# Mutating an antibody Fv against a Streptomyces tellurium resistance protein

A tryptophan marks this site on the Streptomyces tellurium resistance protein, sitting in a long C-terminal loop beside a helix. The binder is an antibody Fv. All structures and binding outcomes here are computational estimates, and none has been measured.

Target: MTAAAPRVTLTGRGALQANLNWRPGSGADLNLCCLATFTDGTPKVVQALGEDFGSLTAWPYIRLDHDDRTGDSSDGETLRVSLDRRDLFRRLLFFVYVYEGAADFRRLGATVTVTAPGGRAVRILLDDSPPGTTACAVALATPEGEGLALRREVRWFPARPDKTPHEQIDDAYGFGVEWTRMSKPPRR

Starting Fv: VH: QVQLVQSGAEVKKPGASVKVSCKASGYTYIYSLNNWMRQAPGQGLEWMGWIFIATDETTYADKFQGRVTFTLDTSISTAYMELSRLRSDDTAVYYCARQLLDGYGNWVDKWGQGTLVTVSS VL: DVVMTQSPLSLPVTLGQPASISCRSSQSLRKSKSNYLLHWYLQKPGQSPQLLIYLAKSRYWGVPDRFSGSGSGTDFTLKISRVEAEDVGVYYCMQTRQYPLTFGQGTKLEIK

Modelled complex:
């Protein structure tokens, strides 16, 4: 997907997959997250932070894979979204942020690949970062017909001492998560 | 676990400067602030300001504006606090402390062991 | 500046008995509906402060469940259900709602 061709509708039964990967050996560690609102107005985040991994077979029907299958810090992260339950979603936003090891996205070769259950895939390159931006709202997904309409966003957010990437993105998109109610300490 | 290890005690004369170092076991989360606090003998804690790990942006408490400078050397995971024009009432233990900024809130969770600075006339 | 007022400033307690420390702020510390930017620290003799409770009510990693925090708005309480010898030290509340970050005066807990 490009700025010139920013929309696609992905269909099928089963799970939609969003995978984040980036250049091995960069020393960077990135996080892939999903914000959602449901048709009842409920907001939710699915992410590694706070161990909010979700579930594919129960609410929120969005799951972040959390098994470490490699020892490489750049092996990527994968979110799965149940297309069988698309009737429950109002909209989804996939976003990424730098956890450690980079000042911005300029040299990471980061790519988000969204794959439909039937194998159709689209790629969104995260190579257009302004200096000093450490978070990106990647794509919006909304129910449309028998699938999800995916729109390329690629909106960049700077590192700020007064707002986290989560708060900045939620402020921009209006999901309305109550971040402080979901607080957990880092396990480390 | 993150650990913050500070430089050793200093004895200074009035009018001098002191530079305290604070080495982290790693800056693993860029959305964090390195705070500096101090505690005069037998007294409570006083915030001096912070430096933001991601950008080197600084904020200084008004009381110390113009006398204190915070810097980072990320190649060695070390933060520095330099306080100039020392007075006897600057005698205190100086702490560095990590403040995390996550999507759920913020708090100061780790403190260095402290550095005693004695200013004697 | 947000003024933080603790009471009592000195708290002698018999071993095994409960303890309660109050912290009052000059302004609301509310971040959201249910969270307040108020945190509790223990400074044991000769040590740096260590975090006990963050966001008024949440127990930090490794802190025993005999410690609990409560309160809202401007009035907050730290409770220890059964004081142990290792709990001796000075307790501070701190707010992160606005700059400058400010601390209570401290409450010195001692075993009688």
């Amino acid at each position: 997907m490009t700025a010139a061709a920013p929309r696609v509708t992905l269909t099928g039964r089963g799970a939609l997959q969003a995978n984040l990967n980036w250049r091995p050996g960069s020393g960077a560690d990135l996080n892939l997250c999903c914000l959602a609102t449901f048709t009842d107005g409920t907001p939710k985040v699915v992410q590694a932070l706070g161990e909010d991994f979700g579930s594919l077979t129960a609410w929120p029907y969005i799951r972040l894979d959390h098994d470490d299958r490699t020892g490489d810090s750049s092996d990527g992260e994968t979110l799965r979204v149940s297309l069988d339950r698309r009737d429950l979603f109002r909209r989804l936003l996939f976003f990424v942020y730098v956890y450690e090891g980079a000042a911005d996205f300029r040299r990471l070769g980061a790519t988000v690949t969204v794959t439909a259950p039937g194998g159709r895939a689209v790629r969104i390159l995260l190579d257009d970062s302004p200096p000093g931006t450490t978070a990106c709202a990647v794509a919006l997904a909304t129910p449309e017909g028998e699938g999800l309409a995916l729109r390329r966003e690629v909106r960049w957010f700077p590192a700020r001492p007064d707002k986290t990437p989560h708060e900045q993105i939620d402020d921009a998109y209006g999901f309305g998560v109550e971040w402080t109610r979901m607080s957990k300490p880092p396990r480390r | 676990q993150v650990q913050l290890v500070q430089s050793g005690a200093e004895v200074k004369k009035p009018g001098a400067s002191v530079k305290v170092s604070c080495k982290a076991s790693g800056y693993t989360y860029i959305y964090s602030l390195n705070n500096w606090m101090r505690q005069a003998p037998g007294q409570g804690l006083e915030w001096m300001g912070w430096i933001f790990i991601a950008t080197d942006e600084t904020t200084y408490a008004d009381k110390f504006q113009g006398r204190v400078t915070f810097t980072l050397d990320t190649s060695i995971s070390t933060a520095y606090m330099e306080l100039s024009r020392l007075r006897s009432d600057d005698t205190a233990v100086y702490y560095c402390a990590r403040q995390l900024l996550d999507g759920y809130g913020n708090w100061v969770d780790k403190w260095g062991q402290g550095t005693l600075v004695t200013v004697s006339s | 500046d947000v003024v933080m007022t603790q009471s009592p400033l000195s708290l002698p307690v018999t071993l095994g008995q409960p303890a309660s420390i109050s912290c009052r702020s000059s302004q609301s510390l509310r971040k959201s509906k249910s969270n307040y930017l108020l945190h509790w620290y223990l400074q044991k003799p000769g040590q740096s402060p260590q975090l006990l409770i963050y966001l008024a009510k949440s127990r930090y990693w490794g802190v025993p469940d005999r410690f609990s925090g409560s309160g809202s708005g401007t009035d907050f309480t730290l409770k220890i259900s059964r004081v142990e010898a290792e709990d001796v030290g000075v307790y501070y509340c701190m707010q992160t709602r606005q700059y400058p970050l400010t601390f209570g005066q401290g409450t010195k807990l001692e075993i009688k």

H: and L: mark the antibody's heavy and light chains, and unprefixed residues, such as that tryptophan, Trp179, belong to the target. Numbering is sequential along each chain. Each variant is built on and compared with the incumbent, the best design so far.

## H:N34I/H:G103P

H:N34I/H:G103P is predicted to be strongly beneficial and becomes the incumbent. In CDR-H3, H:Gly103 only grazes Leu49, Thr164, His166 and Trp179, whereas proline packs against them all. Neighboring H:Tyr104 also gains contact with Thr180. Proline plausibly fills a hollow and stiffens the loop. Position 34 in CDR-H1 has no steady target contact either way, but an indirect contribution remains possible.

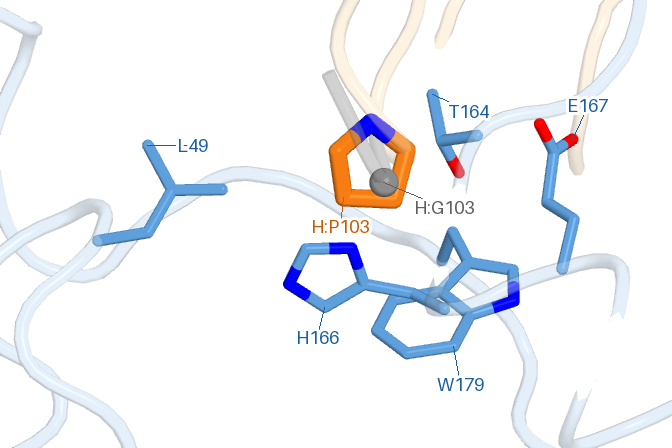
H:G103P beside Leu49, Thr164, His166 and Trp179, with the old residue gray, the new orange and the target blue. In every panel, a dashed line is a polar contact in that particular model; a bond that most other predictions lack is treated as absent in the text.

## H:P103Y/L:K31Y

Predicted affinity is much lower with H:P103Y/L:K31Y. H:Tyr103 keeps His166 and Trp179 but trades Leu49 and Thr164 for Val45 and Val177. In CDR-L1, the salt bridge from L:Lys31 to Glu167 becomes a hydrogen bond. Either the displaced packing or the lost charge could be responsible.

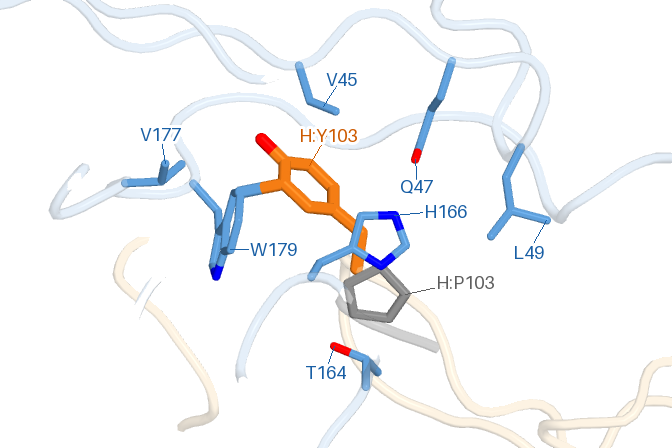
H:P103Y among Val45, Leu49, Thr164, His166, Val177 and Trp179.

## H:T28Y/L:S34Q

H:T28Y/L:S34Q is predicted to be neutral, so the incumbent stays. H:Thr28 brushes Tyr99 and Glu100, and its replacement makes a backbone hydrogen bond to Glu100. Light-chain position 34 still only skims Thr180. Both positions appear peripheral.

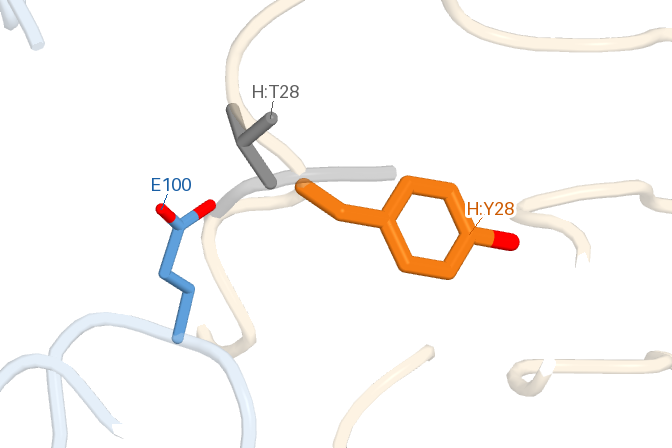
H:T28Y next to Glu100.

## L:K31Y/L:N35W

The pair L:K31Y/L:N35W is predicted to be strongly deleterious. The Glu167 salt bridge again gives way to a hydrogen bond. L:Asn35 hydrogen-bonds to the Trp179 backbone, while tryptophan bonds to the Thr180 backbone and adds packing on Arg181. The added contact evidently does not offset what the pair disturbs.

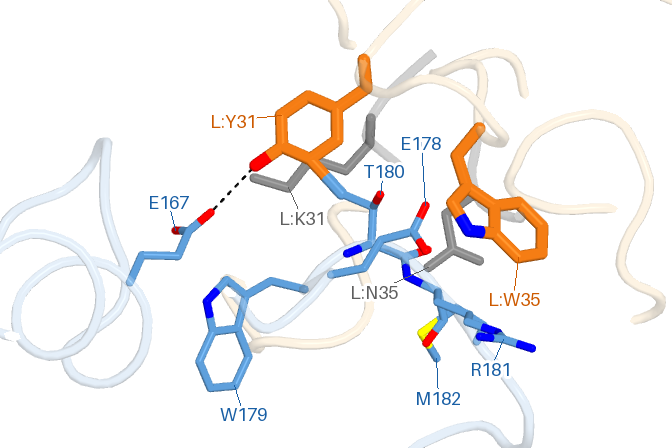
L:N35W and L:K31Y with Glu167, Trp179, Thr180 and Arg181.

## H:Y104F/L:K31G

With H:Y104F/L:K31G, predicted affinity is lower. Phenylalanine lacks the hydroxyl of H:Tyr104 and loses its hydrogen bonds to Gln47 and Asp52, while glycine cannot form the Glu167 salt bridge. The Fv shifts and makes new backbone hydrogen bonds around Glu178, Thr180 and Arg181, so the cost is hard to assign.

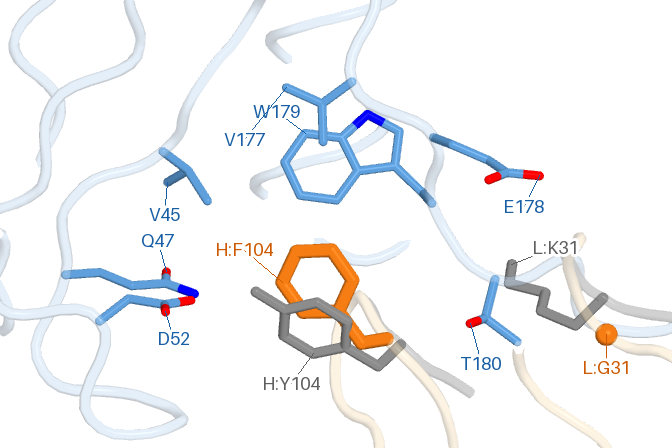
H:Y104F and L:K31G with Gln47, Asp52, Trp179 and Thr180.

## H:A54I/H:P103W

H:A54I/H:P103W gives much lower predicted affinity. In CDR-H2, isoleucine firms up a faint contact with Ala159. H:Trp103 reaches Asp170 and Val177 but leaves Leu49 and Thr164, and the bond from L:Asn35 to the Trp179 backbone disappears. The indole may be too large for the space proline occupies.

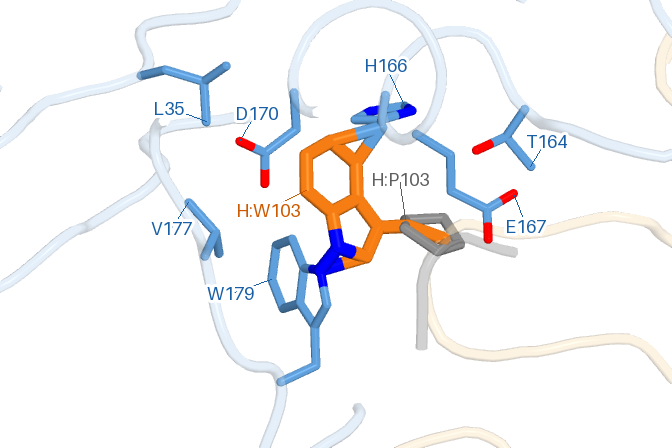
H:P103W among Thr164, His166, Asp170, Val177 and Trp179.

## H:I30M/H:Y104N

The prediction for H:I30M/H:Y104N is neutral, and neither mutation is kept. H:Met30 retains packing on Val98 and Thr134 but loses isoleucine's backbone hydrogen bond with Tyr99. H:Asn104 gives up Gln47 and Asp52 and bonds to the Trp179 backbone instead. New hydrogen bonds from H:Thr28 to Glu100 and H:Tyr29 to Arg188 may compensate. The bonds made by H:Tyr104 therefore seem replaceable.

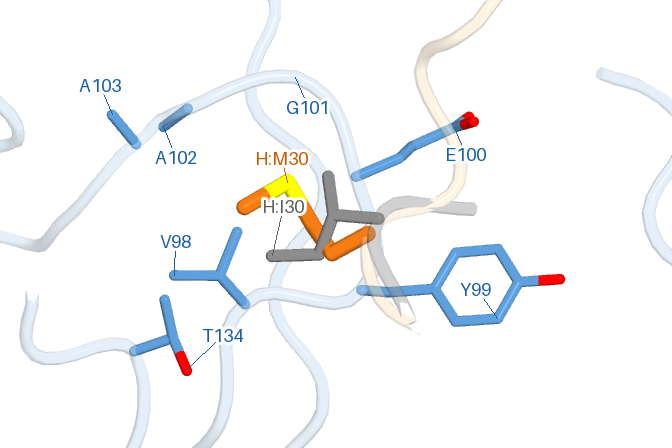
H:I30M beside Val98, Tyr99, Ala102, Ala103 and Thr134.

## H:P103H/L:Y54V

H:P103H/L:Y54V is predicted to be deleterious. Histidine keeps most of proline's partners and hydrogen-bonds to Gln47, but loses Thr164. In the light-chain framework, valine contacts Met182 where tyrosine grazed Pro185. These contacts do not clearly explain the decline, though losing proline's rigidity might.

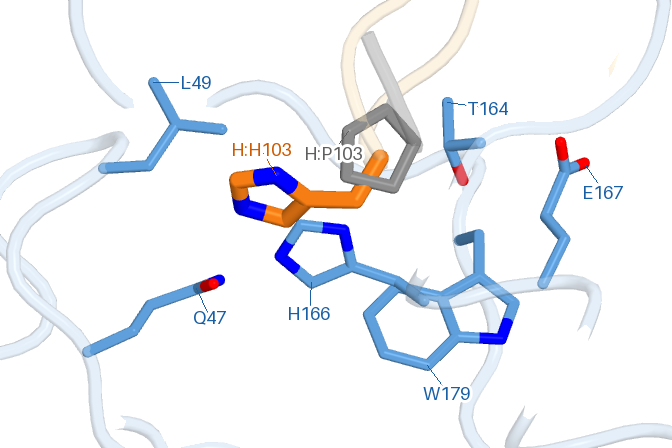
H:P103H with Gln47, Leu49, Thr164, His166 and Trp179.

## H:P103S/L:S58E

Predicted affinity is lower for H:P103S/L:S58E. Small, polar H:Ser103 holds His166 and Trp179 but no longer packs against Leu49 or Thr164. In CDR-L2, L:Glu58 loses serine's faint contact with Arg181. Excess bulk, then, may not be the only way to spoil the fit at 103.

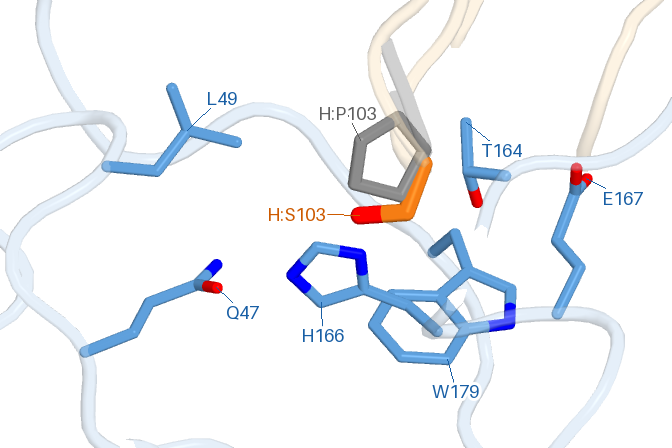
H:P103S with Leu49, Thr164, His166 and Trp179.

## H:F52M/H:L100Q

H:F52M/H:L100Q is predicted to be strongly deleterious. Methionine meets the same Ala159, Arg160 and Pro161 as H:Phe52, and H:Gln100 loses only a marginal contact with Arg188. So small a change in contacts leaves the drop unexplained. A flat aromatic ring may suit this loop better than a flexible chain, or leucine may support CDR-H3.

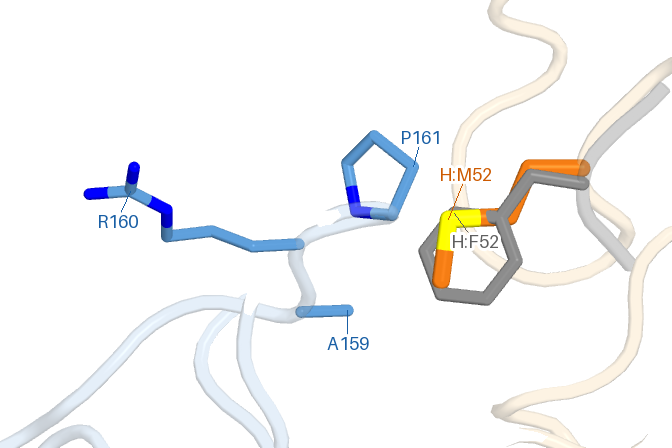
H:F52M against Ala159, Arg160 and Pro161.

## H:Y31T/L:W61Q

For H:Y31T/L:W61Q, predicted affinity is much lower. H:Tyr31 hydrogen-bonds to Thr134 and lies against Ala159 and Pro165, a span threonine seems too short to cover. L:Gln61 loses tryptophan's light contact with Pro186 and Arg187. The Fv moves, breaking the hydrogen bonds from H:Ile30 to Tyr99 and L:Asn35 to Trp179.

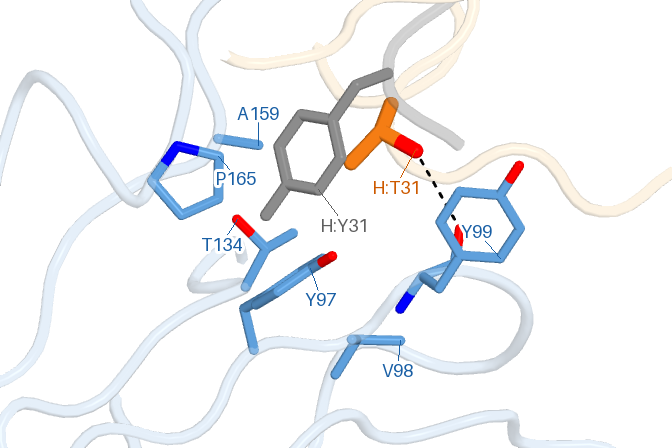
H:Y31T near Val98, Thr134, Ala159 and Pro165.

## H:F52I/H:E57I

The CDR-H2 pair H:F52I/H:E57I is predicted to be strongly deleterious. In the incumbent, H:Phe52 covers Ala159 through Pro161, and H:Glu57 also rests on Pro161. The variant cannot be placed reliably on the target, so its contacts are unknown. Branched side chains may fit this surface poorly.

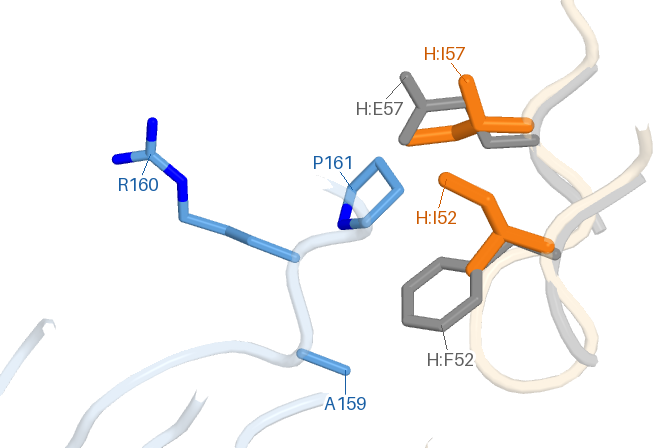
H:F52I and H:E57I laid onto the incumbent's pose, with Ala159, Arg160 and Pro161.

## H:Y31D/H:L33H

H:Y31D/H:L33H has much lower predicted affinity. It removes the tyrosine linking Thr134 with Ala159 and Pro165, along with a leucine that skims Pro161. No trustworthy arrangement of the complex emerges. One plausible cost is putting a short, charged side chain where a ring met nonpolar residues.

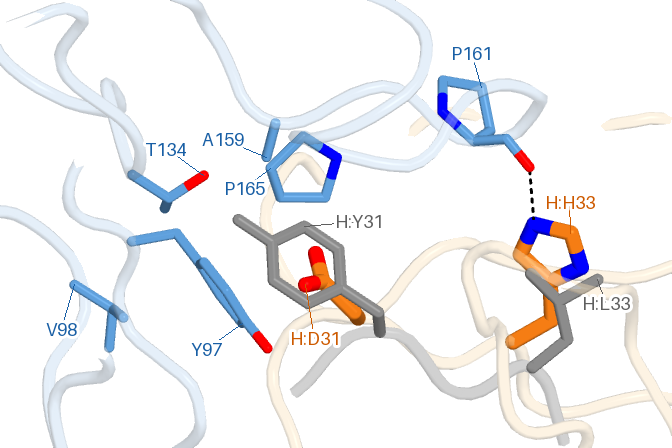
H:Y31D and H:L33H with Thr134, Ala159, Pro161 and Pro165.

## H:R98A/H:P103K

H:R98A/H:P103K is predicted to be strongly deleterious. H:Arg98 had only grazed Arg188, while H:Pro103 was well packed between Leu49, Thr164, His166 and Trp179. Neither replacement keeps a stable contact. Lysine may be too long and charged here, and removing arginine from the base of CDR-H3 could reshape the loop.

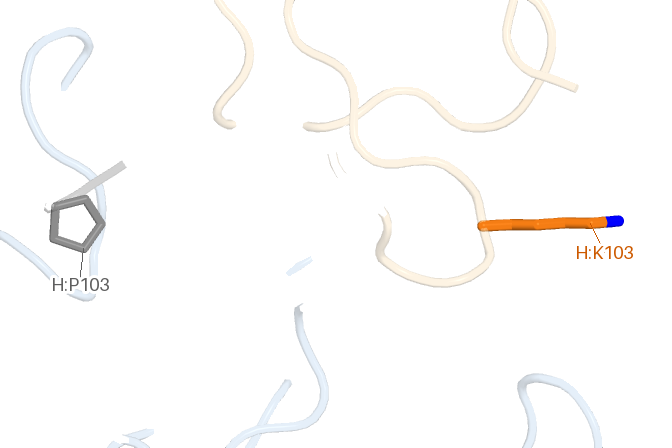
H:P103K with the old binder laid onto the new pose, and no target residue near enough to draw.

## H:D102T/L:K57S

Predicted affinity is higher with H:D102T/L:K57S, which becomes the incumbent. Threonine, like aspartate, only brushes Leu49, Thr164 and Met182, but neighboring H:Pro103 now also packs against Glu167. L:Ser57 lightly meets Arg181, where lysine had no steady contact. The contacts explain little. Removing a negative charge near nonpolar residues, or a positive one near Arg181, may help.

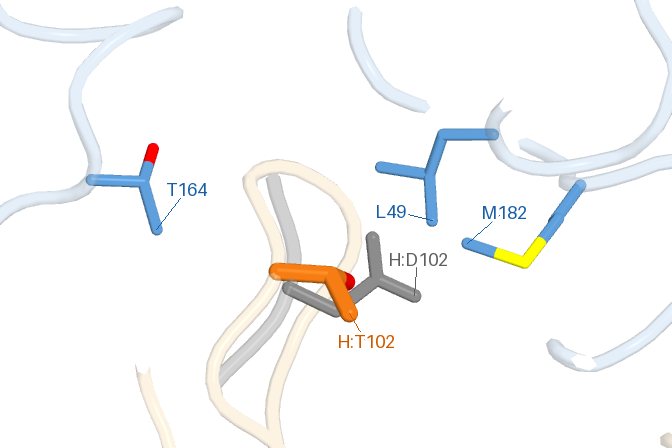
H:D102T beside Leu49, Thr164 and Met182.

## The resulting design

The best design carries H:N34I/H:D102T/H:G103P/L:K57S. Its predicted affinity is much higher than that of the starting Fv, and its interface is modelled with confidence.

Sequence: VH: QVQLVQSGAEVKKPGASVKVSCKASGYTYIYSLINWMRQAPGQGLEWMGWIFIATDETTYADKFQGRVTFTLDTSISTAYMELSRLRSDDTAVYYCARQLLTPYGNWVDKWGQGTLVTVSS VL: DVVMTQSPLSLPVTLGQPASISCRSSQSLRKSKSNYLLHWYLQKPGQSPQLLIYLASSRYWGVPDRFSGSGSGTDFTLKISRVEAEDVGVYYCMQTRQYPLTFGQGTKLEIK

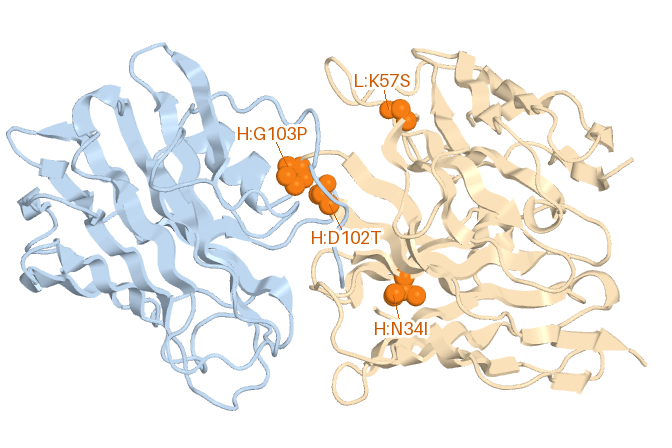
The whole complex, with the target pale blue, the Fv pale orange and side chains that differ from the start as orange spheres.

## What this target wants from a binder

Because the mutations come in pairs, preferences at single positions are inferences. The predictions most consistently favor compact, rigid H:Pro103 against Leu49, Thr164, His166 and Trp179. Designs with glycine, serine, histidine, lysine, tyrosine or tryptophan there all fare worse.

They also favor aromatic residues nearby: H:Tyr31 reaching from Thr134 to Pro165, and H:Phe52 covering Ala159 through Pro161. On the light chain, they favor positive L:Lys31 opposite Glu167 and small, polar L:Asn35 at the Trp179 backbone, with L:Trp61 lying along the target's tail. H:Ile30 and H:Tyr104 contribute packing and hydrogen bonds but tolerate at least one joint replacement.

At the margins, uncharged H:Thr102 and L:Ser57 are favored together. The predictions argue against removing the aromatic rings at heavy-chain positions 31 and 52, giving up the Glu167 salt bridge, or adding bulk around Trp179 simply to reach more of the target.